Changing a minibinder against a nucleotidyltransferase domain protein

The target is a nucleotidyltransferase domain-containing protein from Acidobacteriaceae: MRLTMLTAEQVRSTLETLSPTEEKVDLAVRTAIEIARPSRVILFGSWPRGEARWDSDLDLAVLVEDEYEAEIPLRRRQLRRKLDEIPMSIDLVFTTESCAKSFLDSINSIYFKILREGKTVYERDVSNQSANSAA

The starting binder is a 75-residue miniprotein: NNNPDNGTMTREIKLLREALRKLADPKTPYDEKISIAKRIMDLYAADPGPETDQIAETAKSVYDVSKAEKAAAAQ

Backbone model:
Amino acid sequence: MRLTMLTAEQVRSTLETLSPTEEKVDLAVRTAIEIARPSRVILFGSWPRGEARWDSDLDLAVLVEDEYEAEIPLRRRQLRRKLDEIPMSIDLVFTTESCAKSFLDSINSIYFKILREGKTVYERDVSNQSANSAA
Amino acid sequence: NNNPDNGTMTREIKLLREALRKLADPKTPYDEKISIAKRIMDLYAADPGPETDQIAETAKSVYDVSKAEKAAAAQ
Repeated sequence: MRLTMLTAEQVRSTLETLSPTEEKVDLAVRTAIEIARPSRVILFGSWPRGEARWDSDLDLAVLVEDEYEAEIPLRRRQLRRKLDEIPMSIDLVFTTESCAKSFLDSINSIYFKILREGKTVYERDVSNQSANSAA
Repeated sequence: NNNPDNGTMTREIKLLREALRKLADPKTPYDEKISIAKRIMDLYAADPGPETDQIAETAKSVYDVSKAEKAAAAQ
């Protein structure tokens, strides 16, 4: 093995410790649900397609109902702080349902990838929300 | 705003990933490899932890190998 190949192998080994895993992804999704209180959490990109490699990001979309738009800066900051404790690269998209939908006709838009190609891993149950409003 | 806020961990991983890809590219000049590796070592020298120690150790290995390869190529 050449010295240059040993260096490349050392780089790959280091980056593999920071790669997505089922355990880390599950933790990231649970954290997003708890901290952001979203309408939907959607995984997109290579991970949900089963195409993730040692150097892949986790692409995570967090959508809230439009009525919570003003809370996004605070919730996003709180979520990002917790996600930074997980040793992997997470690309976070945090927006409203209507903002994401407004870009559905733009095939180059990240929101097209989220809504047309993504995998919804959490969606709020609005029927239970109505049942609990008497409190 | 469509530009998501990436956290510190994500930004550091992305920058490290790009820098390390340059270090692995045989077309990257030796002086550039040495410079990138030194910056990574300096960046993580004062930030101990399991992941940061591994990053710094990898950068030091690349630095030493690149200097040796540069010296060999100068002959």

All structures and binding outcomes here are computed, so experiments might tell a different story.

How does binding shift, if at all, with Lys14→His and Leu20→Val in the binder's first helix and Val62→Ser in its third? The starting design has no reliable placement on the target, so the old residues have no known partners. Predicted binding shifts downward. The variant cannot be placed reliably either, leaving no contacts to explain why.

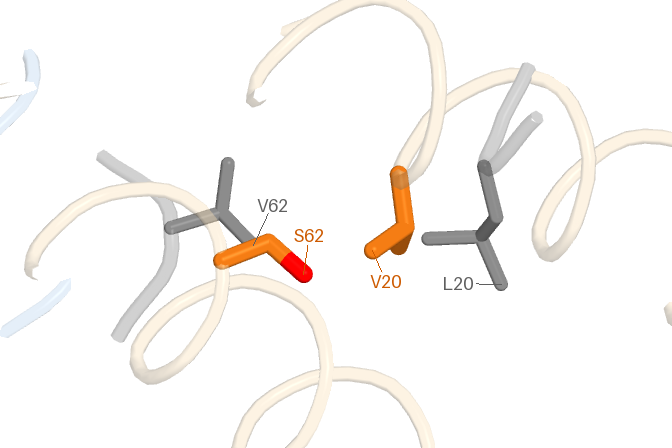
Leu20→Val and Val62→Ser, with the old binder overlaid on the new pose; old side chains are gray, new ones orange and target residues blue, though none is near enough to draw here. Here and below, any dashes link polar atoms that lie close in one sampled model; some don't hold up in repeat predictions, and the text doesn't count them.

Is complex formation favoured by Thr52→Lys and Thr58→Val, both in the third helix of the still unplaced binder? It is predicted to be favoured, and this variant becomes the incumbent, the best design so far. A credible pose emerges, with Val58 resting against the target's Gln10 and Val11, while Lys52 has no stable partner. Valine's nonpolar surface may suit that patch, but either change could be responsible.

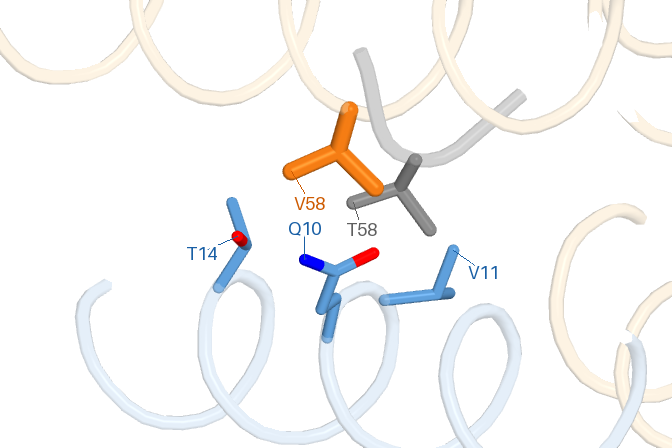
Thr58→Val beside target Gln10, Val11 and Thr14.

Do Thr10→Trp and Val65→Phe gain affinity? Thr10, in the first helix, lies against target Ser89 and hydrogen-bonds to the backbone of Ile90; Val65, in the third, touches target Leu3. No, predicted affinity falls. The pose becomes uncertain. Both replacements are bulky, and tryptophan lacks threonine's hydroxyl, so crowding or a lost hydrogen bond could be the cause.

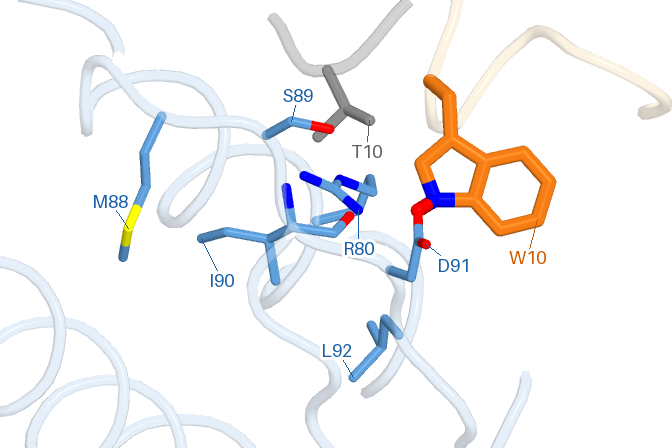
Thr10→Trp near target Arg80 and the stretch from Met88 to Leu92.

Do Met9→Lys and Arg17→Tyr, in the first helix, help, hurt or do nothing? Met9 sits against target Asp84 and Pro87, with a backbone hydrogen bond to Asp84. Arg17 touches target Leu15 and Asp55, hydrogen-bonds to the backbones of Asp55 and Ser56, and forms a salt bridge with Asp57. They hurt predicted binding, and no dependable pose remains. Tyrosine cannot reproduce arginine's charged network, a plausible cause, though the new charge at position 9 may contribute.

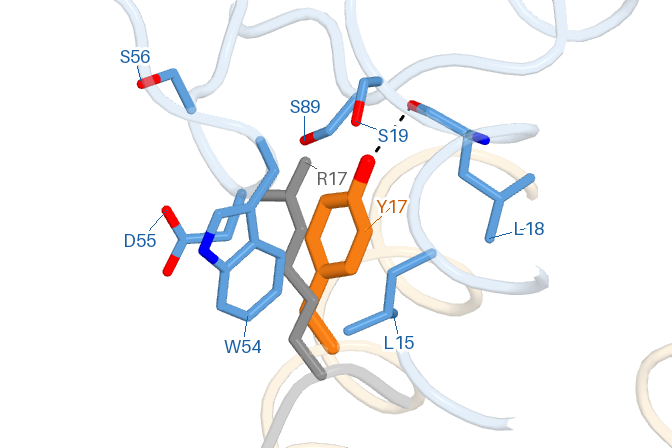
Arg17→Tyr near target Leu15, Trp54, Asp55 and Ser56.

What is the verdict on Asp5→Ser and Glu32→Lys? Asp5, in the binder's opening loop, forms a salt bridge with target Arg76 and uses its backbone to bond with Arg80 and Leu92. Glu32, in the second helix, has no regular partner. The pair is a large predicted help and makes the new incumbent.

Ser5 gives up the salt bridge but keeps the Arg80 bond and hydrogen-bonds to Leu92's backbone; Lys32 makes no lasting contact. The binder's Thr8, Leu16 and Leu23 gain contacts with target Asp84, Val11 and Thr7, respectively, while its Ile55 leaves target Thr14. Both changes remove negative charge, which might suit a site rich in aspartates.

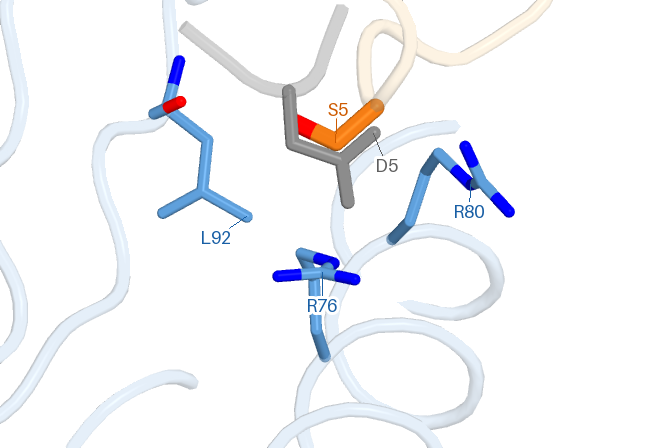
Asp5→Ser with target Arg76, Arg80 and Leu92.

Which way does binding move with Asn6→Asp, Ile55→Val and Lys70→Glu? Asn6, in the opening loop, hydrogen-bonds to target Asp91. In the third helix, Ile55 touches target Leu18 and Lys70 has no steady partner. Predicted binding drops sharply. Asp6 puts a negative charge beside Asp91, Val55 meets target Thr14 instead of Leu18, and the binder's Lys14 loses its salt bridge to target Asp57. Repulsion is a reasonable suspect, though the changes are not separated.

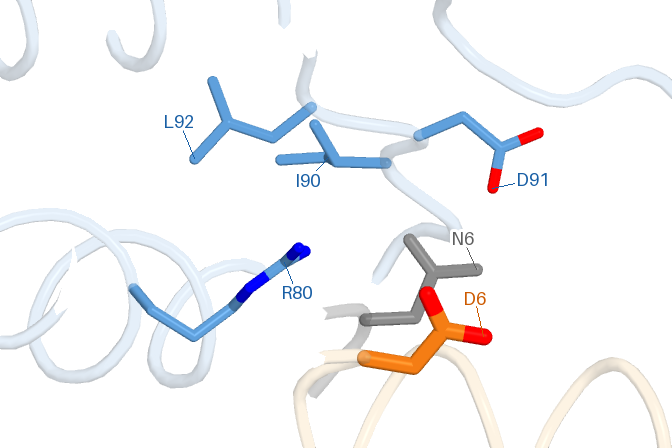
Asn6→Asp with target Arg80, Ile90, Asp91 and Leu92.

Is the complex favoured or disfavoured by Glu51→Val and Lys52→Thr in the third helix? Glu51 rests against target Glu85, and Lys52 by now forms a salt bridge with target Asp84. It is strongly disfavoured in the prediction, and the binder loses its defined position. Threonine is too short and uncharged to replace lysine, so the missing salt bridge may matter, alongside any cost of Val51.

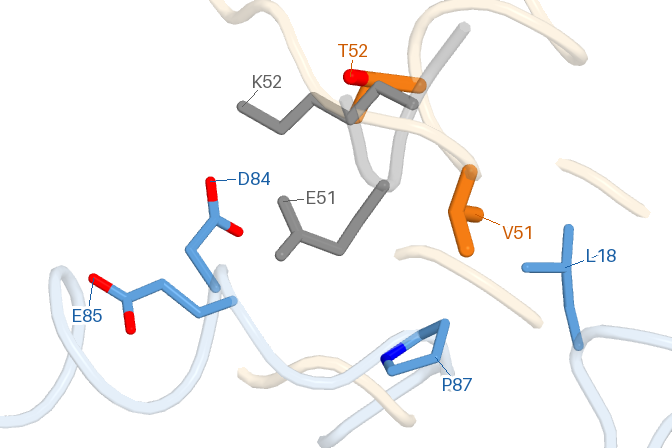
Glu51→Val and Lys52→Thr, overlaid on the earlier pose near target Leu18, Asp84, Glu85 and Pro87.

Are Gln54→Pro and Ile55→Val a route to higher affinity? These third-helix neighbours touch target Thr14 and Leu18, respectively. No, predicted affinity is much lower, with no trustworthy pose. Proline lacks the backbone NH that a helix needs, so it may distort this binding surface.

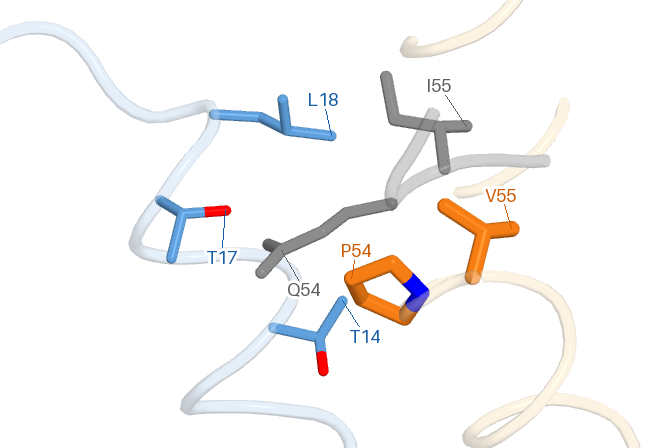
Gln54→Pro and Ile55→Val near target Thr14, Thr17 and Leu18.

How should we rate Asn6→Asp with Ser66→Ala? Asn6 bonds to target Asp91, while Ser66, in the third helix, has no consistent contact. The pair hurts predicted binding badly. Ala66 stays unengaged, Asp6 again sits near Asp91, and the salt bridge from binder Lys14 to target Asp57 again disappears. With so mild a companion change, the case for charge repulsion grows.

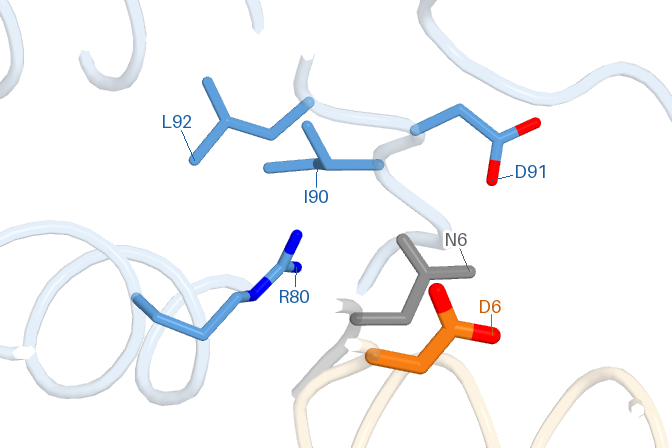
Asn6→Asp beside target Asp91, with Arg80, Ile90 and Leu92.

Are Asn6→Asp, Ala24→Glu and Asp53→Ala a help, a hindrance or neither? Of the old residues, only Asn6 has a steady partner, target Asp91; Ala24 is in the first helix and Asp53 in the third. They are a major predicted hindrance. Glu24 gains a salt bridge with target Arg12, but Asp6 faces Asp91 and the binder's Leu23 lets go of target Thr7 and Ala8. The new bridge apparently cannot offset the losses.

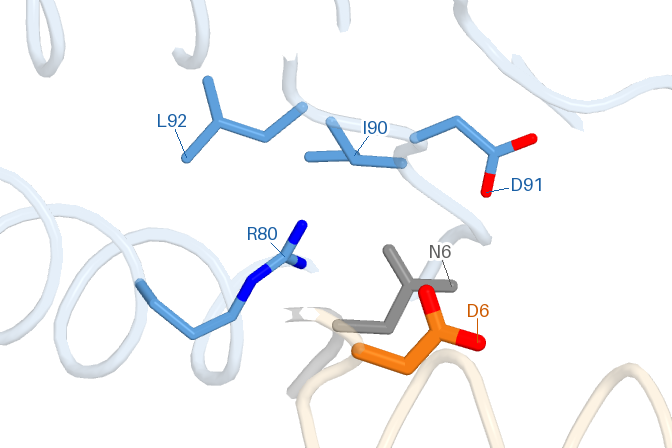
Asn6→Asp among target Arg80, Ile90, Asp91 and Leu92.

Does binding shift with just Asn6→Asp and Ile55→Val, whose original side chains meet target Asp91 and Leu18? It shifts far downward in the model. The like charges are close again, Val55 moves to target Thr14, and the binder's Leu16 and Arg17 lose touch with target Val11 and Leu15. The earlier Lys70→Glu is therefore not needed for a large predicted loss.

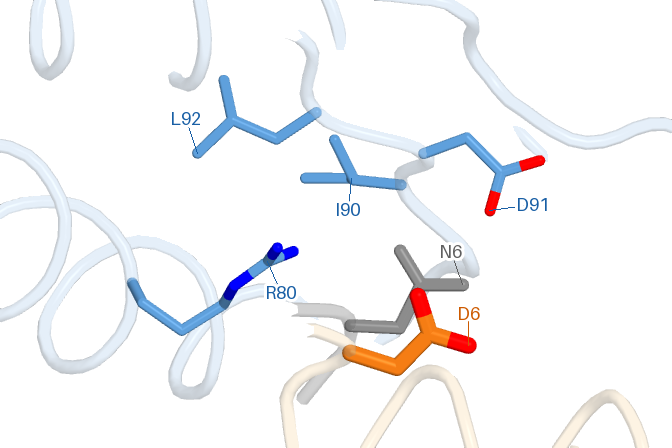
Asn6→Asp and the nearby target residues Arg80, Ile90, Asp91 and Leu92.

Do Asp25→Asn and Gln54→Pro favour complex formation? Asp25 sits in a loop without a fixed partner, and Gln54 lies against target Thr14. Formation is predicted to be heavily disfavoured, and the pose is no longer clear. Proline now accompanies a large loss without Val55, which supports the idea of a disturbed helix.

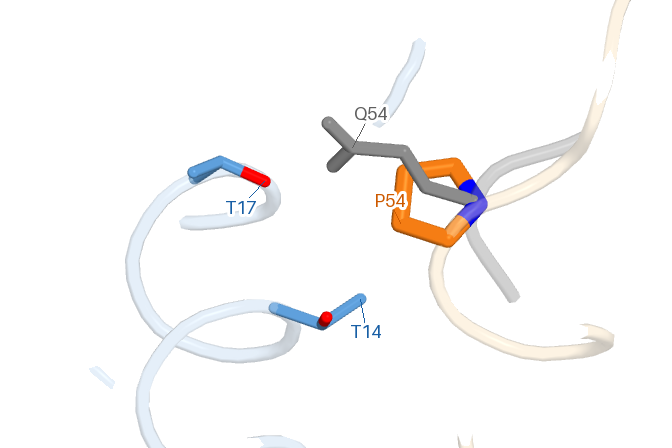
Gln54→Pro, overlaid on the earlier pose beside target Thr14 and Thr17.

Is there affinity to gain from Met9→Ser and Glu51→Gln? Met9 covers target Asp84 and Pro87, and Glu51 touches target Glu85. No, computed affinity falls steeply. Ser9 only grazes Asp84, Gln51 hydrogen-bonds to target Thr17, and the binder shifts, breaking the bonds from its Ser5 and Thr8 to target Arg80 and Asp84. Serine may be too small to hold this end in place.

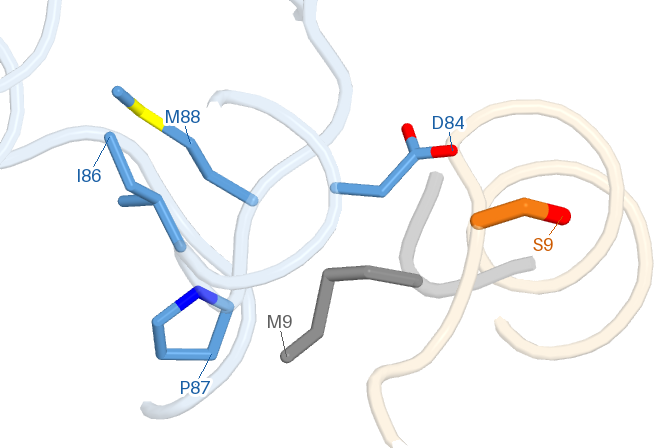
Met9→Ser with target Asp84, Ile86, Pro87 and Met88.

Helpful, harmful or neutral: Asn6→Asp with Arg17→Lys? Asn6 bonds to target Asp91, while Arg17 engages target Leu15, Asp55, Ser56 and Asp57. The pair is very harmful to predicted binding and leaves the placement unresolved. Lysine keeps the charge but lacks arginine's broad hydrogen-bonding group. Its own cost is unclear, since Asp6 accompanies large losses without it.

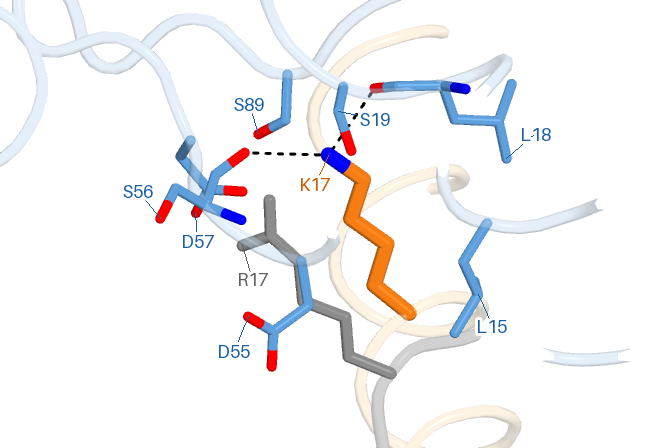
Arg17→Lys near target Leu15, Asp55, Ser56 and Asp57.

What is the verdict on Glu12→Met, Val58→Thr and Asp64→Glu? Val58 nestles against target Gln10, Val11 and Thr14; Glu12 in the first helix and Asp64 in the third have no lasting contacts. They are a predicted help, and the variant becomes the incumbent.

Thr58 keeps valine's contacts and adds a hydrogen bond to Thr14, while Met12 and Glu64 remain unengaged. The binder's Ser61 gains a bond to target Gln10, though its Thr8 loses a side-chain bond to target Asp84. Threonine, shaped like valine but carrying a hydroxyl, plausibly suits this partly polar patch, although it is not tested alone. Its return hints that Lys52 mattered more than Val58 in the earlier gain.

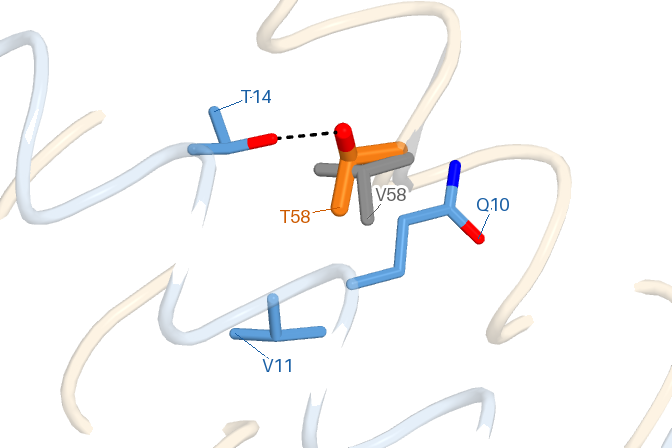
Val58→Thr with target Gln10, Val11 and Thr14.

How does binding respond to Gly7→Glu, Met9→Phe and Glu69→Tyr? Gly7, in the opening loop, brushes target Asp84, Met9 lies on Asp84 and Pro87, and Glu69, in the third helix, hydrogen-bonds to target Thr4. Predicted binding falls a long way. Glu7 touches target Arg80, Phe9 additionally reaches target Leu18 and Ile86, and Tyr69 trades the Thr4 bond for contact with target Leu3. The binder's Ser5 loses its bond to Arg80. The extra bulk may displace the loop, so added contacts need not mean a better fit.

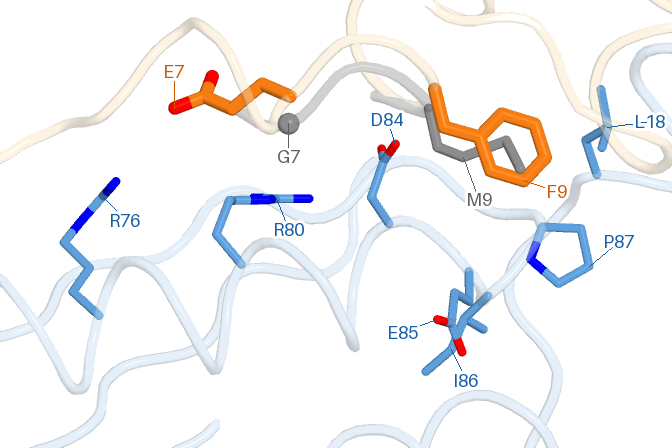
Met9→Phe and Gly7→Glu near target Leu18, Arg80, Asp84, Ile86 and Pro87.

Is the complex favoured or disfavoured by Ser5→Lys and Glu57→Asp? Ser5 bonds to target Arg80 through its backbone, and Glu57, in the third helix, just skims target Gln10. Neither: predicted binding is about the same, and the incumbent stays. Both contacts persist, probably because one uses the backbone and the other is marginal.

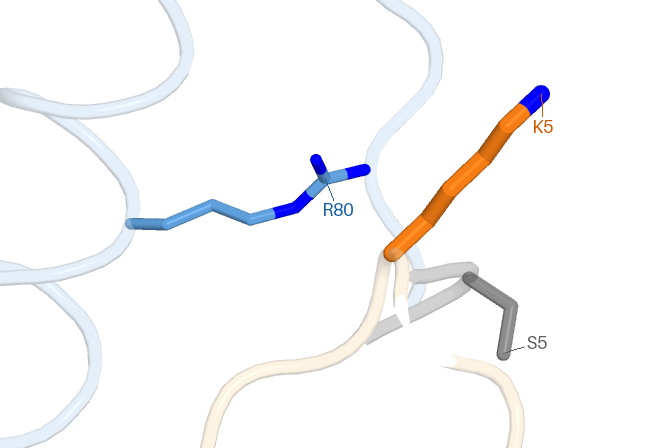
Ser5→Lys beside target Arg80.

The best design overall carries Asp5→Ser, Glu12→Met, Glu32→Lys, Thr52→Lys and Asp64→Glu, with position 58 back at threonine. It has a well-defined modelled interface and is predicted to bind far better than the start.

Its sequence is: NNNPSNGTMTRMIKLLREALRKLADPKTPYDKKISIAKRIMDLYAADPGPEKDQIAETAKSVYEVSKAEKAAAAQ

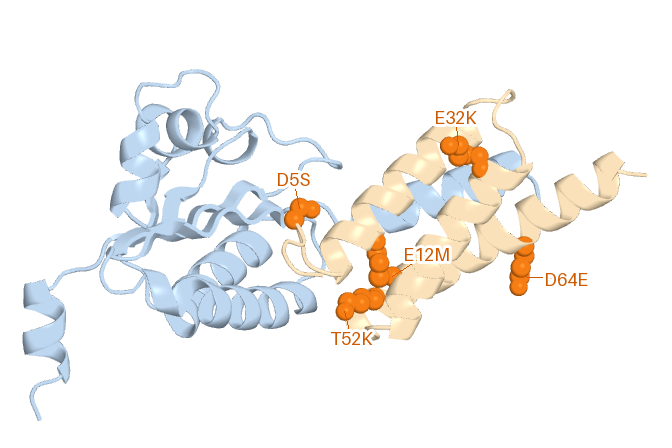
The final complex, with the target pale blue, the binder pale orange and side chains that differ from the start as orange spheres.

What does this target want? The predictions favour positive binder side chains facing its aspartates: Arg17 at target Asp57 and the neighbouring backbone, Lys14 at Asp57 and Asp91, and Lys52 at Asp84. They also favour a nonpolar first-helix face, with binder Met9 on target Pro87, Ile13 on Leu18 and Met88, Leu16 and Leu20 around Val11 and Leu15, and Leu23 on Thr7 and Ala8. From the third helix, Ile55 covers target Leu18.

Small hydroxyl side chains suit the polar spots, with binder Thr10 bonding to target Ile90's backbone, Thr58 to Thr14 and Ser61 to Gln10. At the ends of the interface, binder Glu69 bonds to target Thr4, and position 5, as serine or lysine, holds Arg80 through its backbone.

The predictions argue most consistently against aspartate at binder position 6, beside target Asp91, and proline at position 54. More tentatively, they discourage replacing Met9, Arg17 or Lys52, shortening Ile55, or putting large rings at positions 10 and 65. Every variant combines changes, so these preferences remain inferences.